The surface to watch lies on the chemotaxis protein CheW from Sphingomonadales, where a nanobody covers several short strands and the neighbouring loops, a patchwork of hydrophobic, polar and charged residues.

The target sequence is: MNRQVLLVQLAGQRVAFPAIDVDSVVDLETIMPVPGVPPHILGLSTLRSRAVTVIDCAQLLGRERGRLHESRRAAVCAVGGHDYALLVDAVEDVCVTVTQPSPIPGGAGAHWSEISAGLVETKAGSAMLVDPKAFVSVPGEDPAGEFH

The starting nanobody is: QVQLVESGGGSVQAGGSLRLSCAASGRTSDIVLMAWFRQAPGKERENVAVIVSDDPRTYYAESVKGRFTISRDNAKNTVYLQMNSLKPEDTAVYYCAALVPLGYRGGIDYPKPYWGQGTQVTVSS

Predicted starting complex, target first:
């Protein structure tokens, strides 16, 4: 079984996003903070003249907010009619998996167990297969645009 | 390339209401979002409300949630801030802002904020 994936570094792990679920990889230079949002929402930016919501994926995985983040690299996905930029620590490569997902060994931690479909092998080594949409809840249809 | 003009400021007693307007002109089709900021004397400018141009998303600072409503009239290229139940701590200069991409370079937008000149809101006890 071969699946094309985007390999990224995220919160100390190699992560594989299925390439079909990633619209693009971008560098974000400007993020406009917005008020009244959860801490993992860094703010809004623009992509092709449309708003994109910037997600700090490492914070959702337990990294403390407020660390100076040197990378502005993001994987873009669309959920519920909105674009999301999933901020990662680094982008490695696009490659093809060579195995089906296998169970993650015990001790991976609650955050990873909840979001990963398992370990896959690639030419670059093992990676945690993650649906990028797992970092995004579909926003409710709240006219105020609140996220909680 | 984008000009923003605020209006509707003034003085009001606590508990009252005001409606601010921000008229945008120039290349308004490039605006991705608009926002209201405020700056009280001796304080840093704070973002109080944001509205996204192409979808129903709005965002509010906790201090104004439930009292302020941001809205837009696309035919007039105008954004409004309806401010109800005003308090003395809402006294500030209110600024309109618009986020506009400068262009595409390698598939990346480089957004640039534009600012209006501000309108004073004073809420007396």
């Amino acid at each position: 079984m071969n699946r094309q994936v985007l390999l990224v570094q995220l919160a100390g792990q190699r992560v594989a996003f299925p390439a079909i679920d990633v619209d693009s990889v971008v560098d974000l230079e400007t993020i406009m903070p917005v008020p009244g949002v959860p801490p993992h929402i860094l703010g809004l930016s623009t992509l092709r003249s449309r708003a994109v919501t910037v997600i700090d994926c490492a914070q959702l995985l337990g990294r403390e907010r407020g660390r100076l983040h040197e990378s502005r690299r993001a994987a873009v996905c669309a959920v519920g009619g909105h674009d999301y930029a999933l901020l990662v620590d680094a982008v490695e490569d696009v490659c093809v998996t060579v195995t089906q997902p296998s169970p993650i060994p015990g001790g991976a931690g609650a955050h990873w167990s909840e979001i990963s479909a398992g370990l896959v092998e690639t030419k670059a080594g093992s990676a945690m297969l993650v649906d990028p949409k797992a970092f995004v809840s579909v926003p409710g249809e709240d006219p105020a645009g609140e996220f909680h | 390339q984008v000009q923003l003009v605020e209006s509707g400021g003034g003085s009001v007693q606590a508990g009252g209401s005001l409606r601010l307007s921000c008229a945008a002109s120039g290349r308004t089709s490039d605006i991705v979002l608009m926002a209201w900021f405020r700056q009280a004397p001796g304080k840093e400018r704070e973002n109080v409300a944001v509205i996204v141009s192409d979808d129903p998303r709005t965002y509010y600072a906790e201090s104004v949630k439930g009292r302020f409503t941001i809205s837009r009239d696309n035919a007039k290229n105008t954004v409004y801030l309806q401010m109800n139940s005003l308090k003395p701590e809402d006294t500030a200069v209110y600024y309109c802002a618009a986020l506009v991409p400068l262009g595409y370079r390698g598939g990346i937008d480089y957004p640039k904020p534009y600012w209006g000149q501000g309108t004073q809101v004073t809420v007396s006890s």

Numbering is sequential along each chain, without antibody conventions. Every structure here is a computed model, so each binding outcome is a prediction rather than a measurement.

At the start, the nanobody's CDR1 sits near target M32 and T46, CDR2 reaches V34, P35 and H82, and CDR3 lies along D27 to T30 and T46 to S49. Each step modifies the best design so far.

We begin with T58P+D109N. Binder T58 grazes target G145, while D109 hydrogen-bonds to T46 and the backbone of L47, R48 and S49. Predicted affinity decreases sharply. The variant has no reliable placement, so we cannot separate proline's constraint on CDR2 from the altered hydrogen bonding of asparagine.

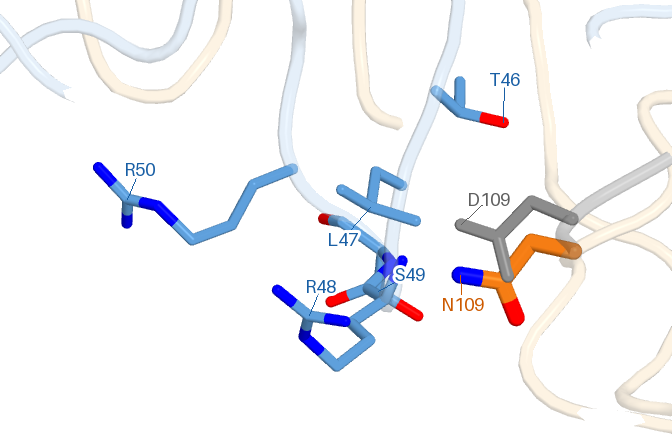
D109N on the earlier pose near target T46 to R50, with the old side chain gray, the new one orange and target residues blue. The close-ups each come from a single predicted structure, whose polar contacts are dashed; only those that persist from model to model count as bonds in the text.

Next is R57K+D109P. Binder R57 hydrogen-bonds to target T53 and rests against H82, and D109 has the polar contacts just described. The modelled interaction gets weaker, and its geometry is uncertain. Lysine offers fewer hydrogen-bond donors than arginine, and proline offers none; either could matter.

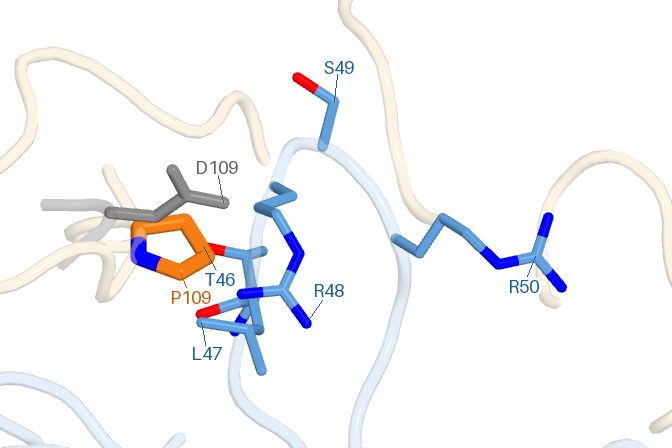
D109P on the earlier pose, beside target T46 to R50.

Now take Y59S, which replaces a CDR2 ring lying against target V34, P35, V37 and F147. The predicted effect is strongly negative. No dependable pose emerges, but serine is probably too small and polar to cover this hydrophobic patch.

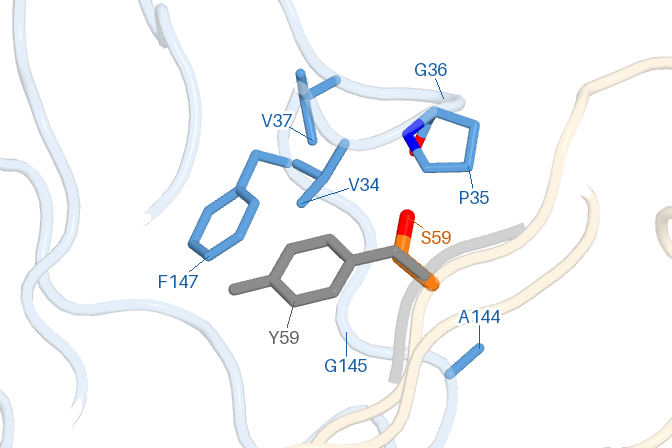
Y59S on the earlier pose, near target V34 to V37 and F147.

L33R changes a CDR1 leucine that touches target M32 and L44. This is computed to be highly unfavorable. The model cannot settle on a complex, plausibly because a long, charged side chain fits poorly between hydrophobic neighbours.

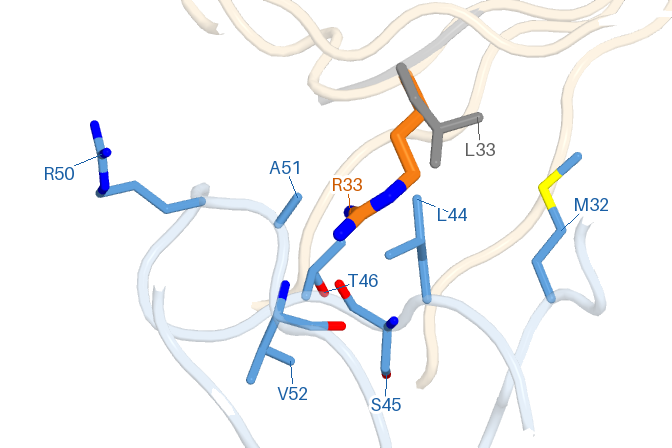
L33R on the earlier pose, near target M32 and L44 to T46.

In I108L+D109P, we replace an isoleucine resting on target D27 along with the aspartate that bonds to T46. The modelled interaction gets much weaker, with no trustworthy pose. Proline's restriction of the CDR3 backbone is a suspect, though this step does not isolate it.

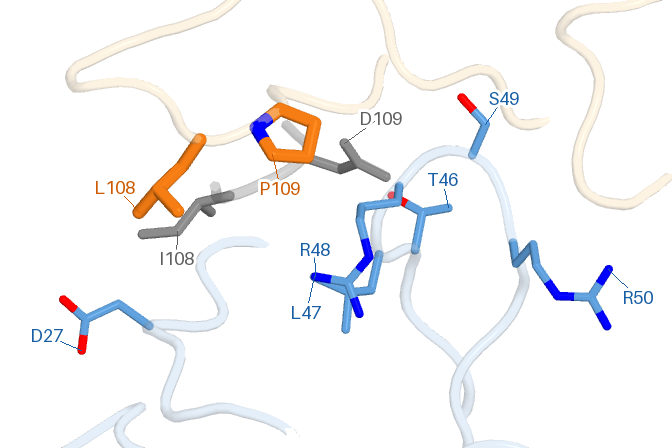
I108L+D109P on the earlier pose, with target D27 and T46 to R50.

Consider V32L+R57H. Binder V32 nestles among target T46, S49, R50 and A51, while R57 reaches T53 and H82. Predicted affinity decreases steeply, and the placement is again unresolved. Leucine may crowd its site, or histidine may fall short of arginine's partners.

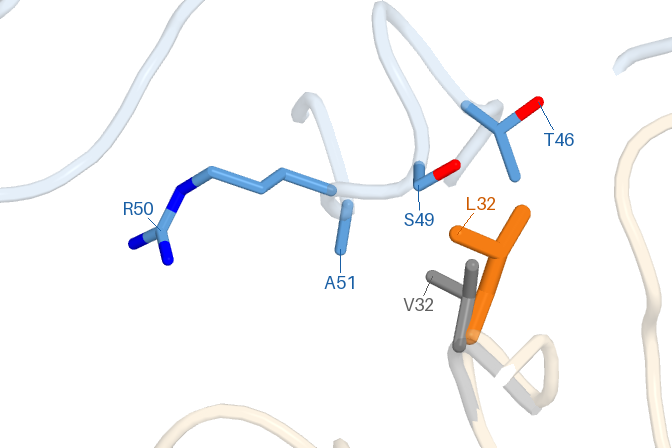
V32L on the earlier pose, among target T46, S49, R50 and A51.

Still working from the starting sequence, we try Y110R+P111S. These CDR3 residues lie against target E29 and T30, respectively. Predicted affinity increases greatly, and this becomes the best design so far. R110 forms a salt bridge with E29, while S111 makes a backbone hydrogen bond to T30 and touches T46. Binder G107 and D109 gain backbone bonds to target D27, although D109 loses its bond to L47. Charge pairing and the backbone NH freed by removing proline may together seat CDR3 along this edge of the target.

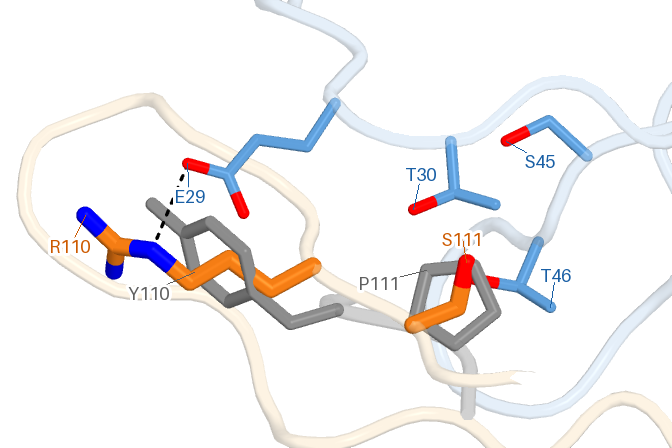
Y110R+P111S with target E29, T30, S45 and T46.

On that background comes L33A+D109T. Binder L33 touches target M32 and L44; D109 now pairs its backbone with D27 and E29 and also bonds to T46 and R48. The predicted effect is positive, and both substitutions are carried forward. A33 only brushes its neighbours, while binder L99 picks up L44. T109 keeps the backbone pairing, meets V26 and L28, and bonds to the backbone of T46. An uncharged, branched residue may suit that partly hydrophobic spot, but the credit belongs to the pair.

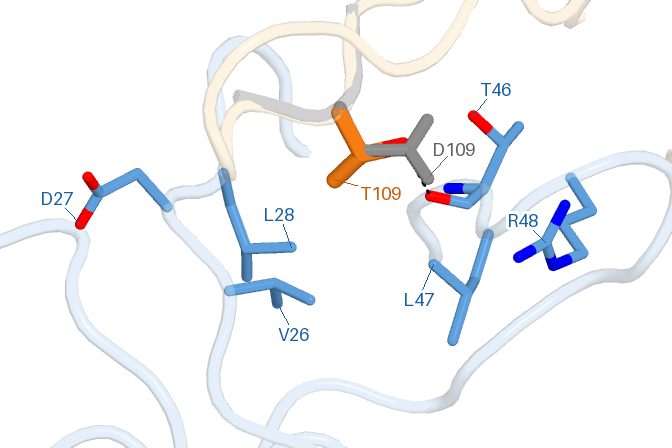
D109T with target V26 to L28 and T46 to R48.

Then we have R57K+T109P, replacing the arginine at target T53 and H82 and the threonine paired with D27 and E29. The change is computed to be unfavorable. K57 merely skims target Y84, P109 loses the backbone pairing, and binder G107 lets go of D27. Proline lacks a backbone NH, which probably disrupts this arrangement, although lysine may contribute too.

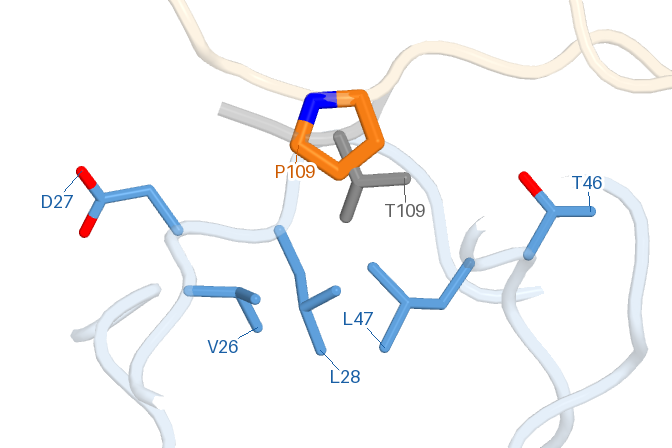
T109P with target V26 to L28, T46 and L47.

Keeping R57 and T109, we turn to P113I, where the binder's proline hardly reaches target T30. The modelled interaction gets stronger, so we keep it. I113 lies against both T30 and M32. The added hydrophobic contact apparently outweighs losses elsewhere, including that between binder T109 and target L28.

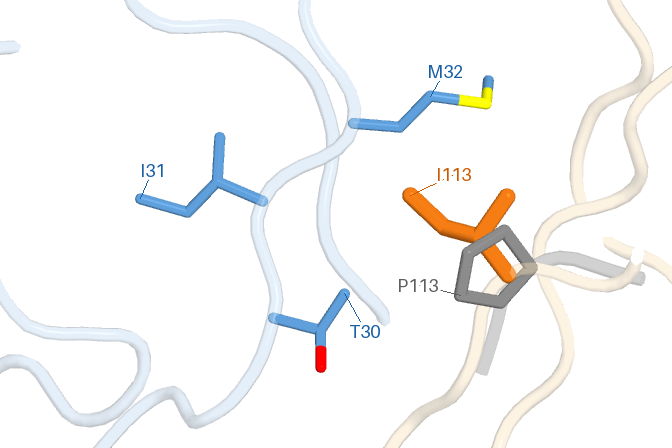
P113I with target T30, I31 and M32.

Here is I108L by itself, at a position touching target D27 and E29. Predicted affinity is essentially unchanged, and isoleucine stays. Leucine retains D27 but gives up E29, suggesting that the exact branching matters little here.

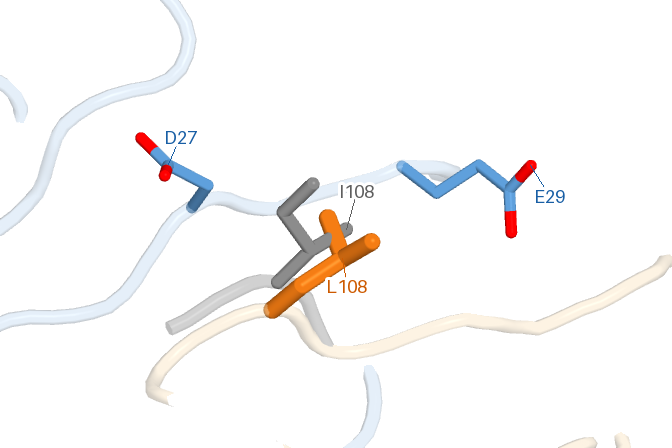
I108L with target D27 and E29.

With T58I+P101N, we alter a threonine that glances off target E146 and a proline that rests on T46. The predicted effect is neutral, so neither is adopted. I58 has no persistent contact, while N101 touches T46 and S49, and binder S111 gains a bond to the backbone of T30. These extra contacts bring no evident benefit.

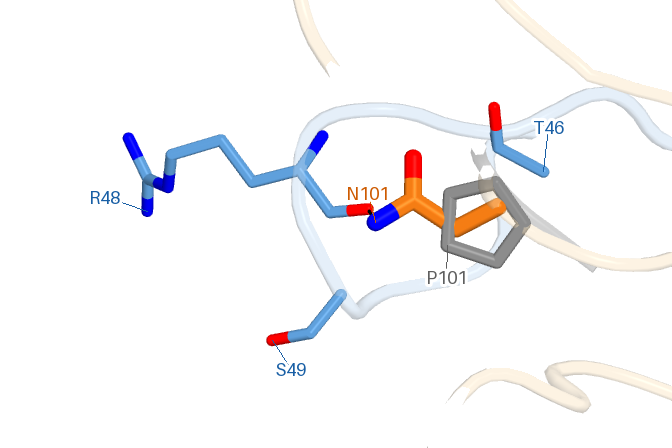
P101N with target T46, R48 and S49.

D30S removes a charge from a binder CDR1 position with no lasting target contact. The modelled interaction holds level, and we retain aspartate. Serine makes no steady contact either, which probably explains the indifference.

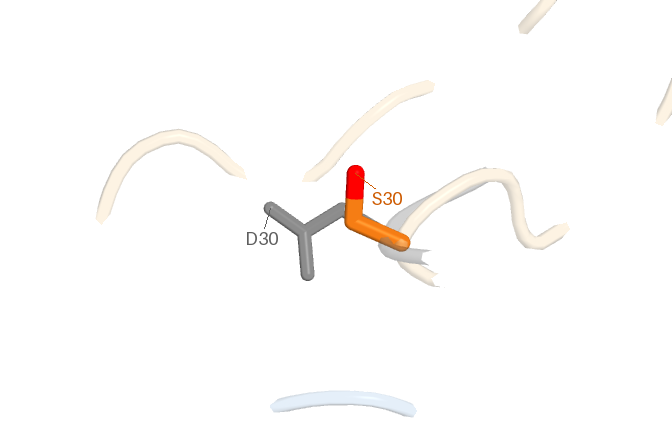
D30S, with no target residue close enough to draw.

Now consider Y59L+I108L. Binder Y59 covers target V34, P35 and V37, and I108 touches D27 and E29. Predicted affinity stays about the same, and the pair is set aside. L59 covers the same patch plus F147, while L108 keeps only D27. Binder R57 loses its bond to target T53 as D55 gains one to H82. Set beside serine, leucine suggests that position 59 needs hydrophobic bulk more than an aromatic ring.

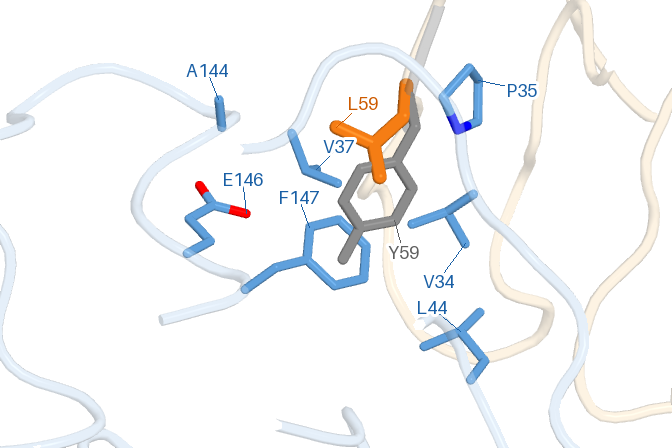
Y59L with target V34, P35, V37, L44 and F147.

P56I+T109I replaces a proline just brushing target H148 and the threonine whose backbone pairs with D27 and E29. The computed effect is negligible, leaving the best design so far in place. I56 finds no stable contact; I109 preserves the pairing and touches V26, L28 and L47. The backbone bonds therefore seem more important than threonine's hydroxyl.

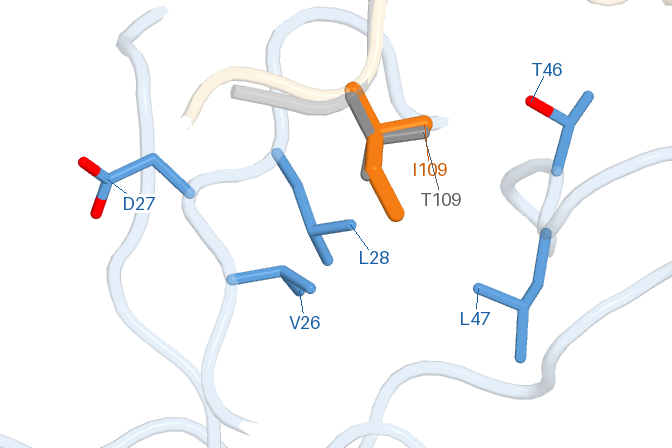
T109I with target V26 to L28, T46 and L47.

The best design overall carries L33A+D109T+Y110R+P111S+P113I. Its predicted affinity is far above that of the start, and its interface is modelled with confidence.

Its sequence is: QVQLVESGGGSVQAGGSLRLSCAASGRTSDIVAMAWFRQAPGKERENVAVIVSDDPRTYYAESVKGRFTISRDNAKNTVYLQMNSLKPEDTAVYYCAALVPLGYRGGITRSKIYWGQGTQVTVSS

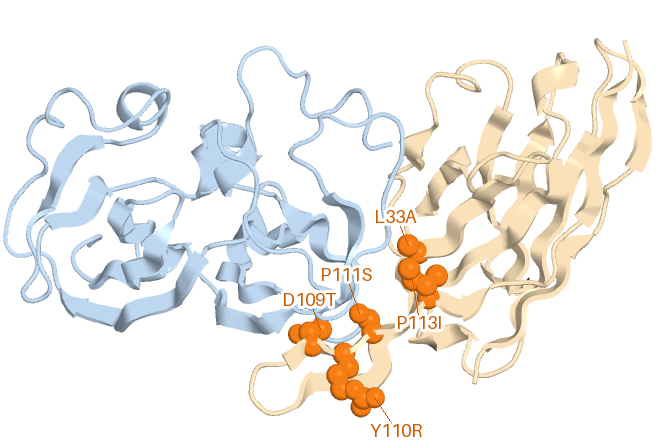
The final complex, with the target pale blue, the binder pale orange and side chains that differ from the start as orange spheres.

So what does this target want? The predictions favor a CDR3 that runs along target D27 to T30, making backbone hydrogen bonds through binder positions 107, 109 and 111. Threonine or isoleucine serves at 109. Arginine at 110 with serine at 111 is favored as a pair, although the salt bridge to target E29 does not persist in the final model.

They also favor hydrophobic cover: binder I113 and L99 against target M32, and tyrosine or leucine at 59 over V34, P35 and V37. Binder V32 beside target T46 and R57 beside T53 and H82 are worth retaining, though neither is changed alone. Alanine is accommodated at binder 33, and the substitutions at 30, 56 and 101 bring no predicted gain.

The predictions argue against arginine at binder 33, serine at 59 and probably proline at 109, which is unfavorable in every combination tried.